A tyrosine is the only aromatic residue in this binding site, a patch of strand and helix where aliphatic side chains mix with charged ones. The target is a DUF4911 domain-containing protein from Leptotrichiaceae, and the binder is a nanobody.

Target sequence: MIDYEYIIKIDRKDIDIMNKITEAYEGIGNIRTLSASEGLVKILTNKYFLNDVDLMLEKIRKVFKINVEVLSIKKWEGEI

Starting nanobody: QVQLVETGGGLVQPGGSLRLSCTASGFDIEEYYLRWVRQAPGKGLEWLSGILPFSGRTTYADSVKGRFTISRDNAKNTLYLQMNSLQPDDTAVYFCAASNTIGSSFGDLNAPMDYWGQGTQVTVSS

Folding the sequences together gives this model.
């Protein structure tokens, strides 16, 4: 199975809210904080949910007013 | 060797249409955020449209929404811009660009772009 990786950056003040919002979206990918102090979040998903992840990030920006910076979208190489 | 090559520019009458092509070599375009950007004479860069890596989700600047269509053919490693209802104000050099970084918005030209094409001239004139 080919997995995809999003690396995103948000303001550190929004990490706790981001974690709560993304719990509702656990069905579309594995979402975890890489660094709370730097506001870095990783999302792992597959080809069937790529569009759902993109739409989730748009909703987070528009509805919740969280500044989301997408740093990269890449094929995930399988390293932990 | 990485390269982006734009083709399809030319002279067209107002109200006309053109399709620009951008063929990539040295990388898979599916893996990159791809953009069309133009520069009118004496003006700065204007972002027109983008297509996200993998998902292929597209976005457009308000100035071209409804007239321009971005698309991607991964098998041909080629990005397209279909331009309809062209007007003299659309006269510009059109560039394709690819980047690993998307940024805070799709039209974020401050985010680094890894590769640029050389540009193709589009002239809309009677």
């Amino acid at each position: 199975m080919i997995d995809y990786e999003y690396i995103i950056k948000i303001d550190r003040k929004d990490i706790d809210i981001m974690n709560k919002i993304t719990e509702a979206y656990e069905g579309i990918g594995n979402i975890r904080t890489l660094s709370a102090s730097e506001g870095l979040v990783k999302i792992l998903t597959n080809k069937y949910f790529l569009n759902d992840v993109d739409l989730m990030l748009e909703k987070i920006r528009k509805v919740f007013k969280i500044n989301v910076e997408v740093l990269s979208i890449k094929k995930w190489e399988g390293e932990i | 060797q990485v390269q982006l090559v734009e083709t399809g520019g030319g002279l067209v009458q107002p109200g006309g249409s053109l399709r620009l092509s951008c063929t990539a070599s040295g990388f898979d375009i599916e893996e990159y955020y791809l953009r069309w950007v133009r520069q009118a004479p004496g003006k700065g860069l204007e972002w027109l449209s983008g297509i996200l890596p993998f998902s292929g989700r597209t976005t457009y600047a308000d100035s071209v929404k409804g007239r321009f269509t971005i698309s991607r053919d991964n098998a041909k490693n080629t990005l397209y811009l279909q331009m309809n209802s062209l007007q003299p104000d659309d006269t510009a050099v059109y560039f394709c660009a690819a980047s690993n970084t998307i940024g805070s918005s799709f039209g974020d030209l401050n985010a680094p772009m890894d590769y640029w094409g050389q540009g193709t001239q589009v002239t809309v004139s009677s």

Residues are numbered sequentially along each chain, not by an antibody scheme. Every mutation is made in the working design, the best nanobody so far. All structures and outcomes here are computed predictions, untested by experiment.

## Pro53 to Thr

Pro53 in CDR2 rests against target Ile73. What happens when it becomes Thr?

Prediction: Computed binding drops sharply, and the variant has no reliable placement on the target. Proline's ring may both shape the loop and supply a nonpolar contact.

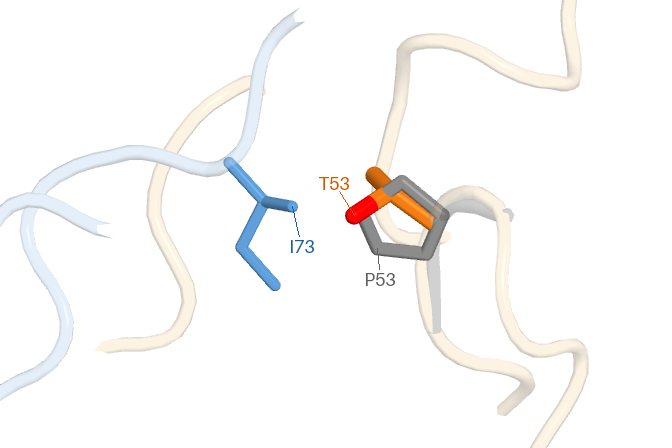
Pro53 to Thr beside target Ile73, with the old side chain gray, the new one orange and the target blue. Here and below, any dashes link polar atoms that lie close in one sampled model; the text counts only contacts that most of the models share.

## Thr101 to Arg

Thr101 in CDR3 hydrogen-bonds to the backbone of target Leu71. How does Arg compare?

Prediction: Predicted affinity is about the same, so Thr stays. Arg forms a salt bridge with target Glu69, and binder Phe106 gains contact with target Glu58. These gains may only offset the lost hydrogen bond.

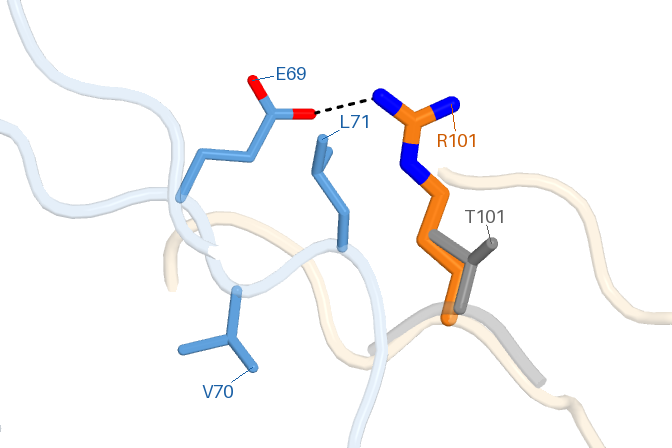
Thr101 to Arg near target Glu69, Val70 and Leu71.

## Arg57 to Trp

Arg57 in CDR2 lies against target Asp54 and Leu55 and forms a salt bridge with target Glu58. What does Trp do here?

Prediction: Predicted affinity falls. The binding geometry becomes uncertain, plausibly because a neutral ring cannot replace the charge pairing.

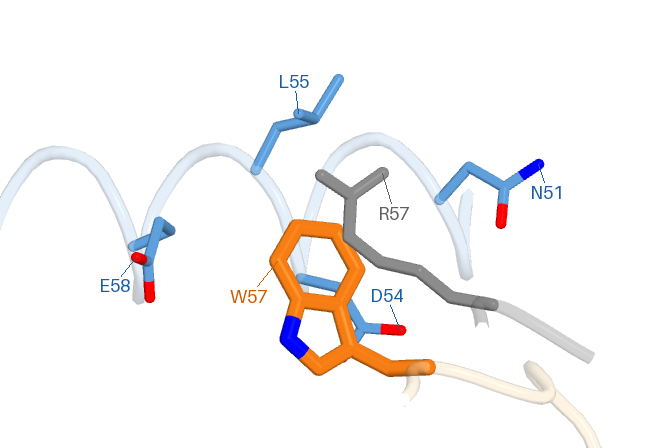
Arg57 to Trp near target Asp54, Leu55 and Glu58.

## Gly103 to Met

Gly103 in CDR3 makes a backbone-to-backbone hydrogen bond with target Val70. What if it becomes Met?

Prediction: The calculation strongly disfavors this and yields no dependable complex. A side chain may obstruct the close approach of the backbones.

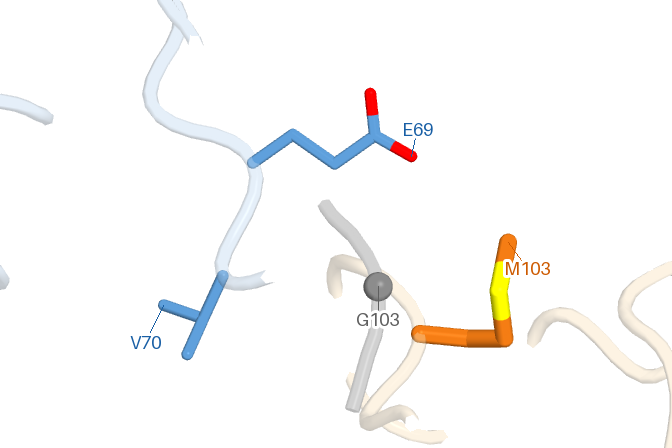
Gly103 to Met, overlaid on the working design's pose, near target Glu69 and Val70.

## Leu52 to Asp

Leu52 in CDR2 touches Asp54 on a target helix. How does mutating the leucine to Asp turn out?

Prediction: Predicted affinity is much lower, and the new contacts are unclear. Repulsion between neighboring carboxylates is a likely cause.

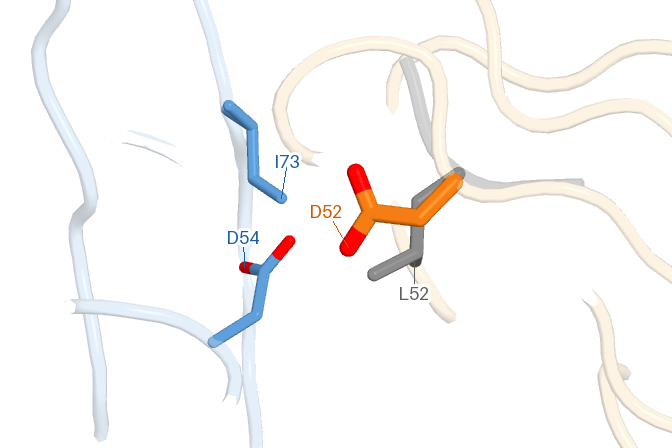
Leu52 to Asp, overlaid on the working design's pose, near target Asp54 and Ile73.

## Arg57 to Lys

Binder Arg57 pairs with target Glu58. What follows from mutating it to Lys, which is also positive?

Prediction: Computed binding goes down steeply, with no trustworthy pose. Since neither Lys nor Trp substitutes, arginine's reach and broad, charged tip probably matter together.

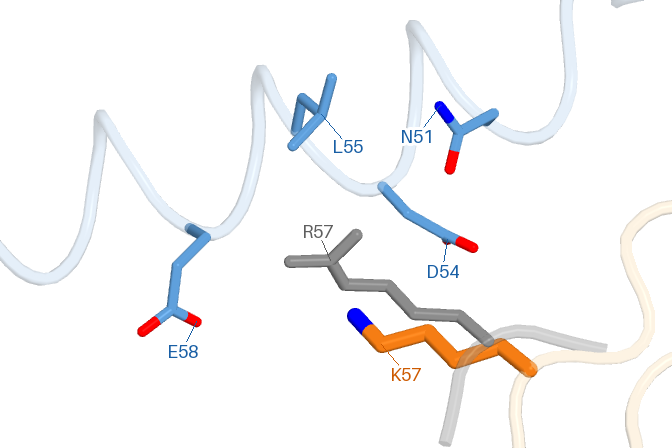
Arg57 to Lys near target Asp54, Leu55 and Glu58.

## Ser55 to Trp

Ser55 in CDR2 touches target Leu50 and hydrogen-bonds to target Asp54. What is the effect of Trp?

Prediction: It is expected to hurt badly. The nanobody cannot be placed with confidence, perhaps because the ring crowds the helix and lacks serine's hydroxyl.

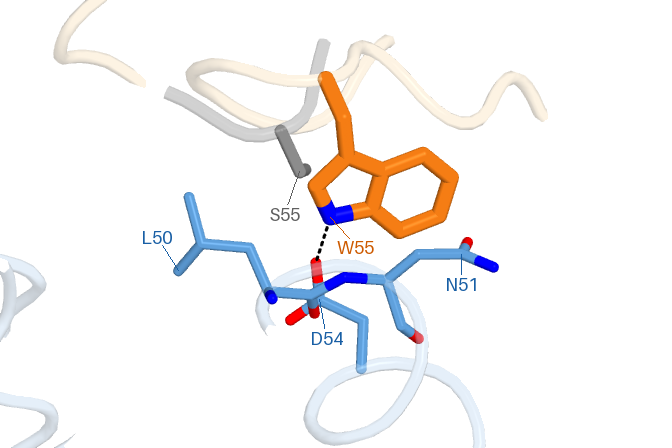
Ser55 to Trp near target Leu50, Asn51 and Asp54.

## Gly103 to Ile

Binder Gly103 bonds to the main chain of target Val70. How does Ile fare in its place?

Prediction: Predicted affinity falls a long way, leaving the pose unresolved. A branched residue may be unable to adopt the backbone shape that glycine allows.

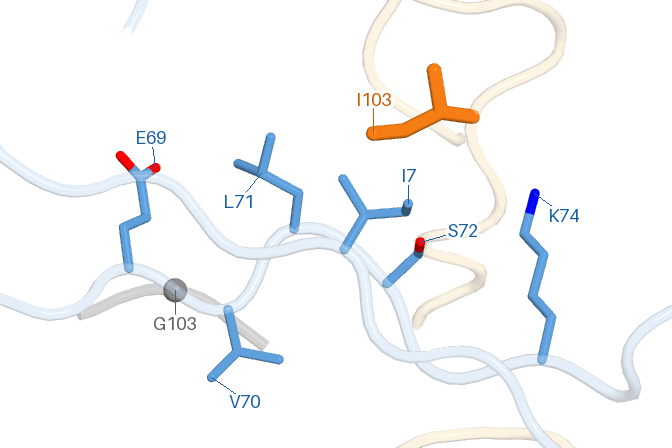
Gly103 to Ile, overlaid on the working design's pose, near target Glu69, Val70 and Leu71.

## Ile102 to Val

Ile102 in CDR3 shares a backbone hydrogen bond with target Val70 and nestles against target Val70 and Ile73. What does shortening it to Val do?

Prediction: Computed binding is essentially unchanged, and Ile is retained. Val keeps the bond and packing with Val70 but loses Ile73, suggesting that this extra reach adds little.

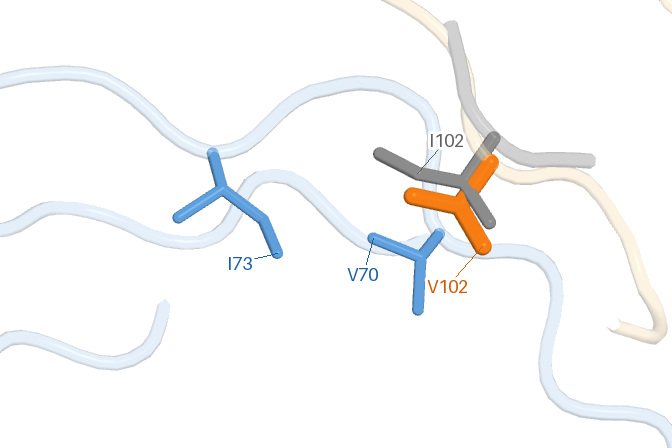
Ile102 to Val near target Val70 and Ile73.

## Phe54 to Trp

Phe54 in CDR2 sits among target Tyr4, Ile73, Lys74 and Lys75. What if it grows to Trp?

Prediction: Predicted affinity is far lower, and no convincing arrangement emerges. The double ring may be too large for this niche on the strands.

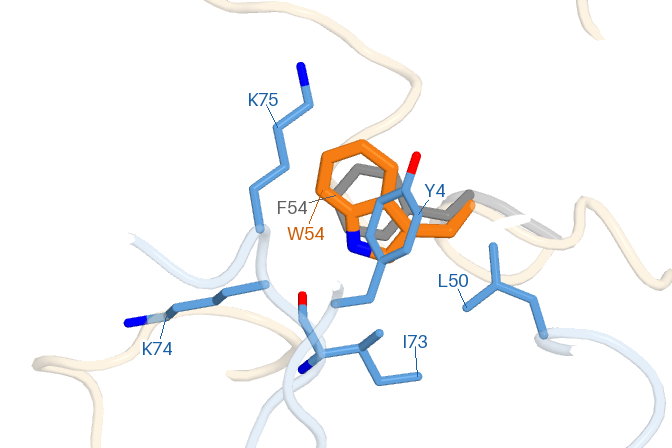
Phe54 to Trp, overlaid on the working design's pose, near target Tyr4, Ile73, Lys74 and Lys75.

## Phe54 to Tyr

Mutating binder Phe54 to Tyr adds a hydroxyl to the ring that meets target Tyr4 and Ile73. What results?

Prediction: Computed binding goes down, though less than with Trp. The contacts are uncertain, but the hydroxyl may lack room or a polar partner.

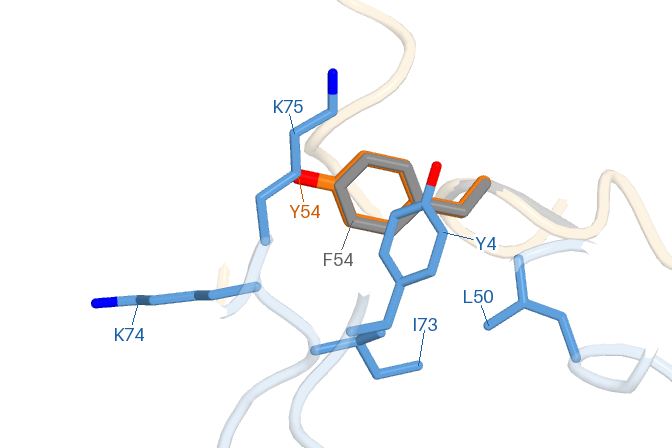
Phe54 to Tyr near target Tyr4, Ile73, Lys74 and Lys75.

## Phe54 to Asp

Binder Phe54 also touches the target's positively charged Lys74 and Lys75. How does an Asp perform there?

Prediction: This variant is heavily disfavored by the calculation and has no well-defined pose. Any attraction to the lysines apparently cannot replace the ring's packing.

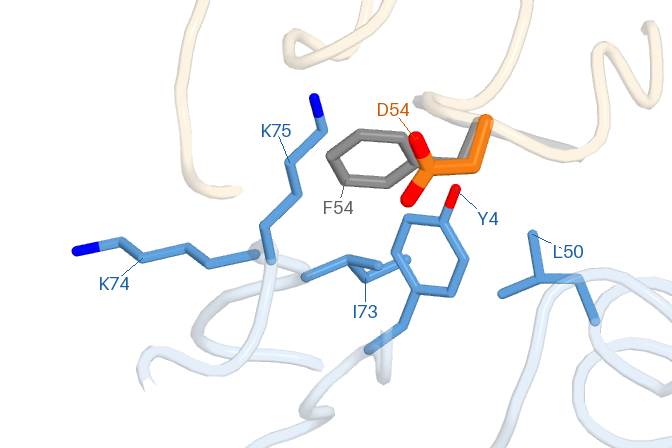
Phe54 to Asp, overlaid on the working design's pose, near target Tyr4, Ile73, Lys74 and Lys75.

## Thr101 to Asn

Binder Thr101 hydrogen-bonds to the main chain of target Leu71. What changes with Asn?

Prediction: Predicted affinity rises greatly, and this variant becomes the working design. Asn lies against Leu71 without the former hydrogen bond. The contacts do not explain so large a gain.

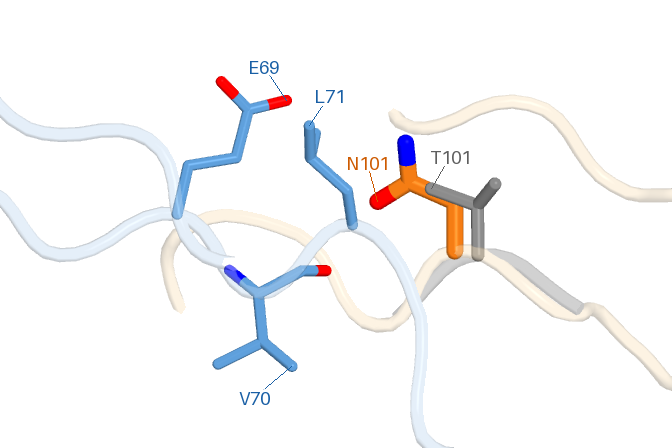
Thr101 to Asn near target Glu69, Val70 and Leu71.

## Ser55 to Asn

Binder Ser55 hydrogen-bonds to target Asp54 beside target Leu50. What happens with Asn, another polar residue?

Prediction: Computed binding falls sharply, and the complex is no longer reliably modelled. Like Trp, Asn may be too big to reproduce serine's fit.

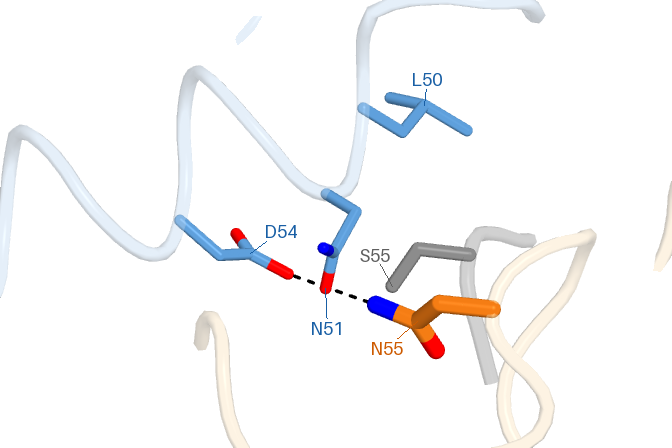
Ser55 to Asn near target Leu50, Asn51 and Asp54.

## Asn100 to Val

Asn100 in CDR3 only grazes the target strand from Leu71 to Lys74. What does Val do?

Prediction: Predicted affinity is higher, so Val100 joins Asn101 in the working design. Val makes direct contact with target Ser72. Its preference for an extended backbone may also steady the loop.

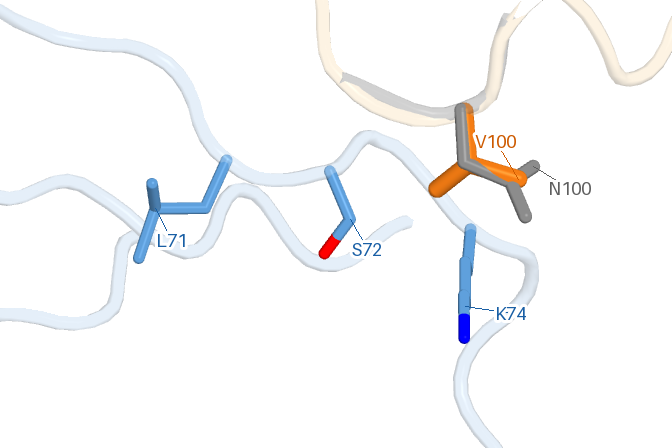
Asn100 to Val near target Leu71, Ser72 and Lys74.

## Ser55 to Thr

Mutating binder Ser55 to Thr keeps the hydroxyl that bonds to target Asp54 and adds a methyl group. How does it compare?

Prediction: The mutation is expected to hurt greatly. Thr still touches target Leu50, but Asp54 loses both the hydrogen bond and its contact with binder Leu52. The added bulk probably disturbs a tight fit.

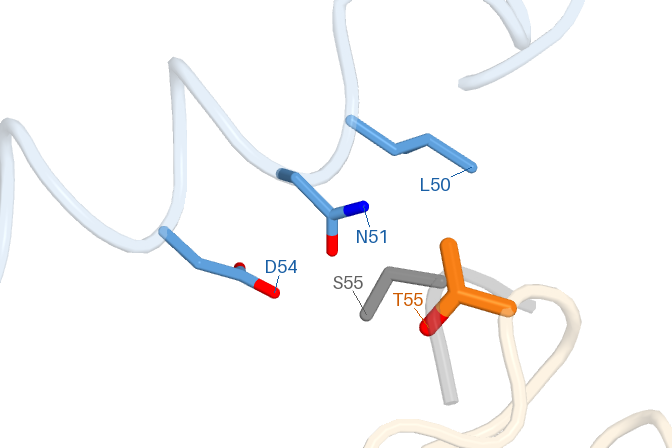
Ser55 to Thr near target Leu50, Asn51 and Asp54.

## Ser104 to Gly

Ser104 in CDR3 hydrogen-bonds through its backbone to target Arg61. What if it becomes Gly?

Prediction: Computed binding goes down. Gly merely brushes target Arg61, Val68 and Glu69, and binder Phe106 loses contact with target Glu58. Added flexibility may loosen this stretch.

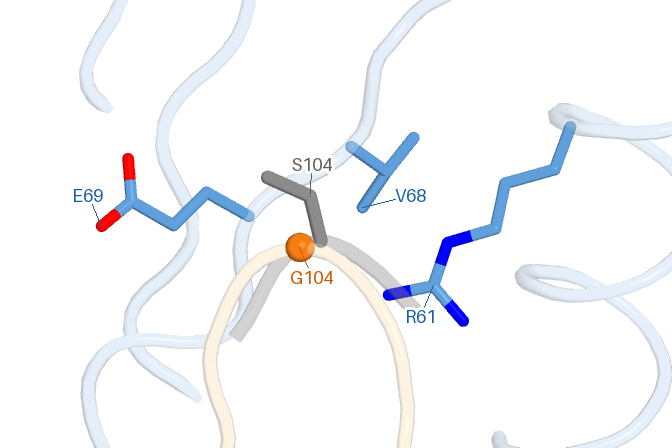
Ser104 to Gly near target Arg61, Val68 and Glu69.

## Gly103 to Asn

The backbone of binder Gly103 now hydrogen-bonds to target Arg61 as well as Val70. How does Asn fare?

Prediction: Predicted affinity is much lower, with no credible pose. The similar results for Met and Ile suggest that glycine's size or backbone freedom matters more than polarity.

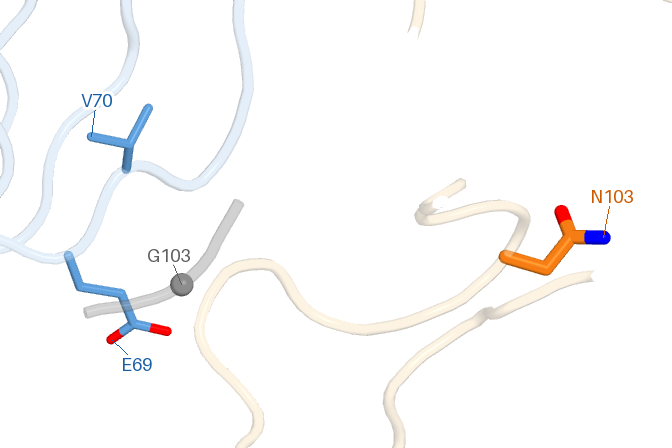
Gly103 to Asn, overlaid on the working design's pose, near target Glu69 and Val70.

## Which design comes out best?

The best design carries Thr101 to Asn and Asn100 to Val. Its predicted affinity is far higher than that of the starting nanobody, and its interface is modelled with moderate confidence.

Final nanobody: QVQLVETGGGLVQPGGSLRLSCTASGFDIEEYYLRWVRQAPGKGLEWLSGILPFSGRTTYADSVKGRFTISRDNAKNTLYLQMNSLQPDDTAVYFCAASVNIGSSFGDLNAPMDYWGQGTQVTVSS

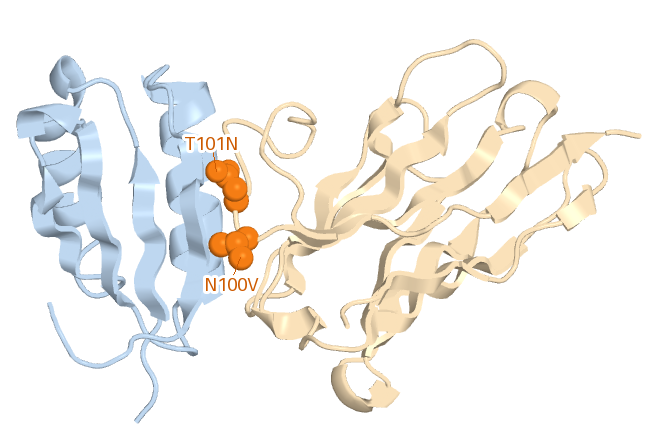
The final complex, with the target pale blue, the binder pale orange and the mutated side chains as orange spheres.

## What does this target want from a binder?

In CDR2, the predictions favor a precise fit. Phe54 supplies a plain aromatic ring beside target Tyr4, while Pro53 meets target Ile73. Leu52 and the small hydroxyl side chain of Ser55 engage target Asp54, and Arg57 pairs with target Glu58.

In CDR3, they favor backbone bonds from Ile102 and Gly103 to target Val70, and from Gly103 and Ser104 to target Arg61. Nonpolar Val100 and the amide of Asn101 suit the target strand at Ser72 and Leu71, and binder position 102 accepts either Ile or Val.

The calculations argue against a side chain at binder position 103, extra bulk at 55, Asp at 52 or 54, and Gly at 104. Even conservative CDR2 mutations (Phe54 to Tyr, Ser55 to Thr and Arg57 to Lys) are expected to weaken binding.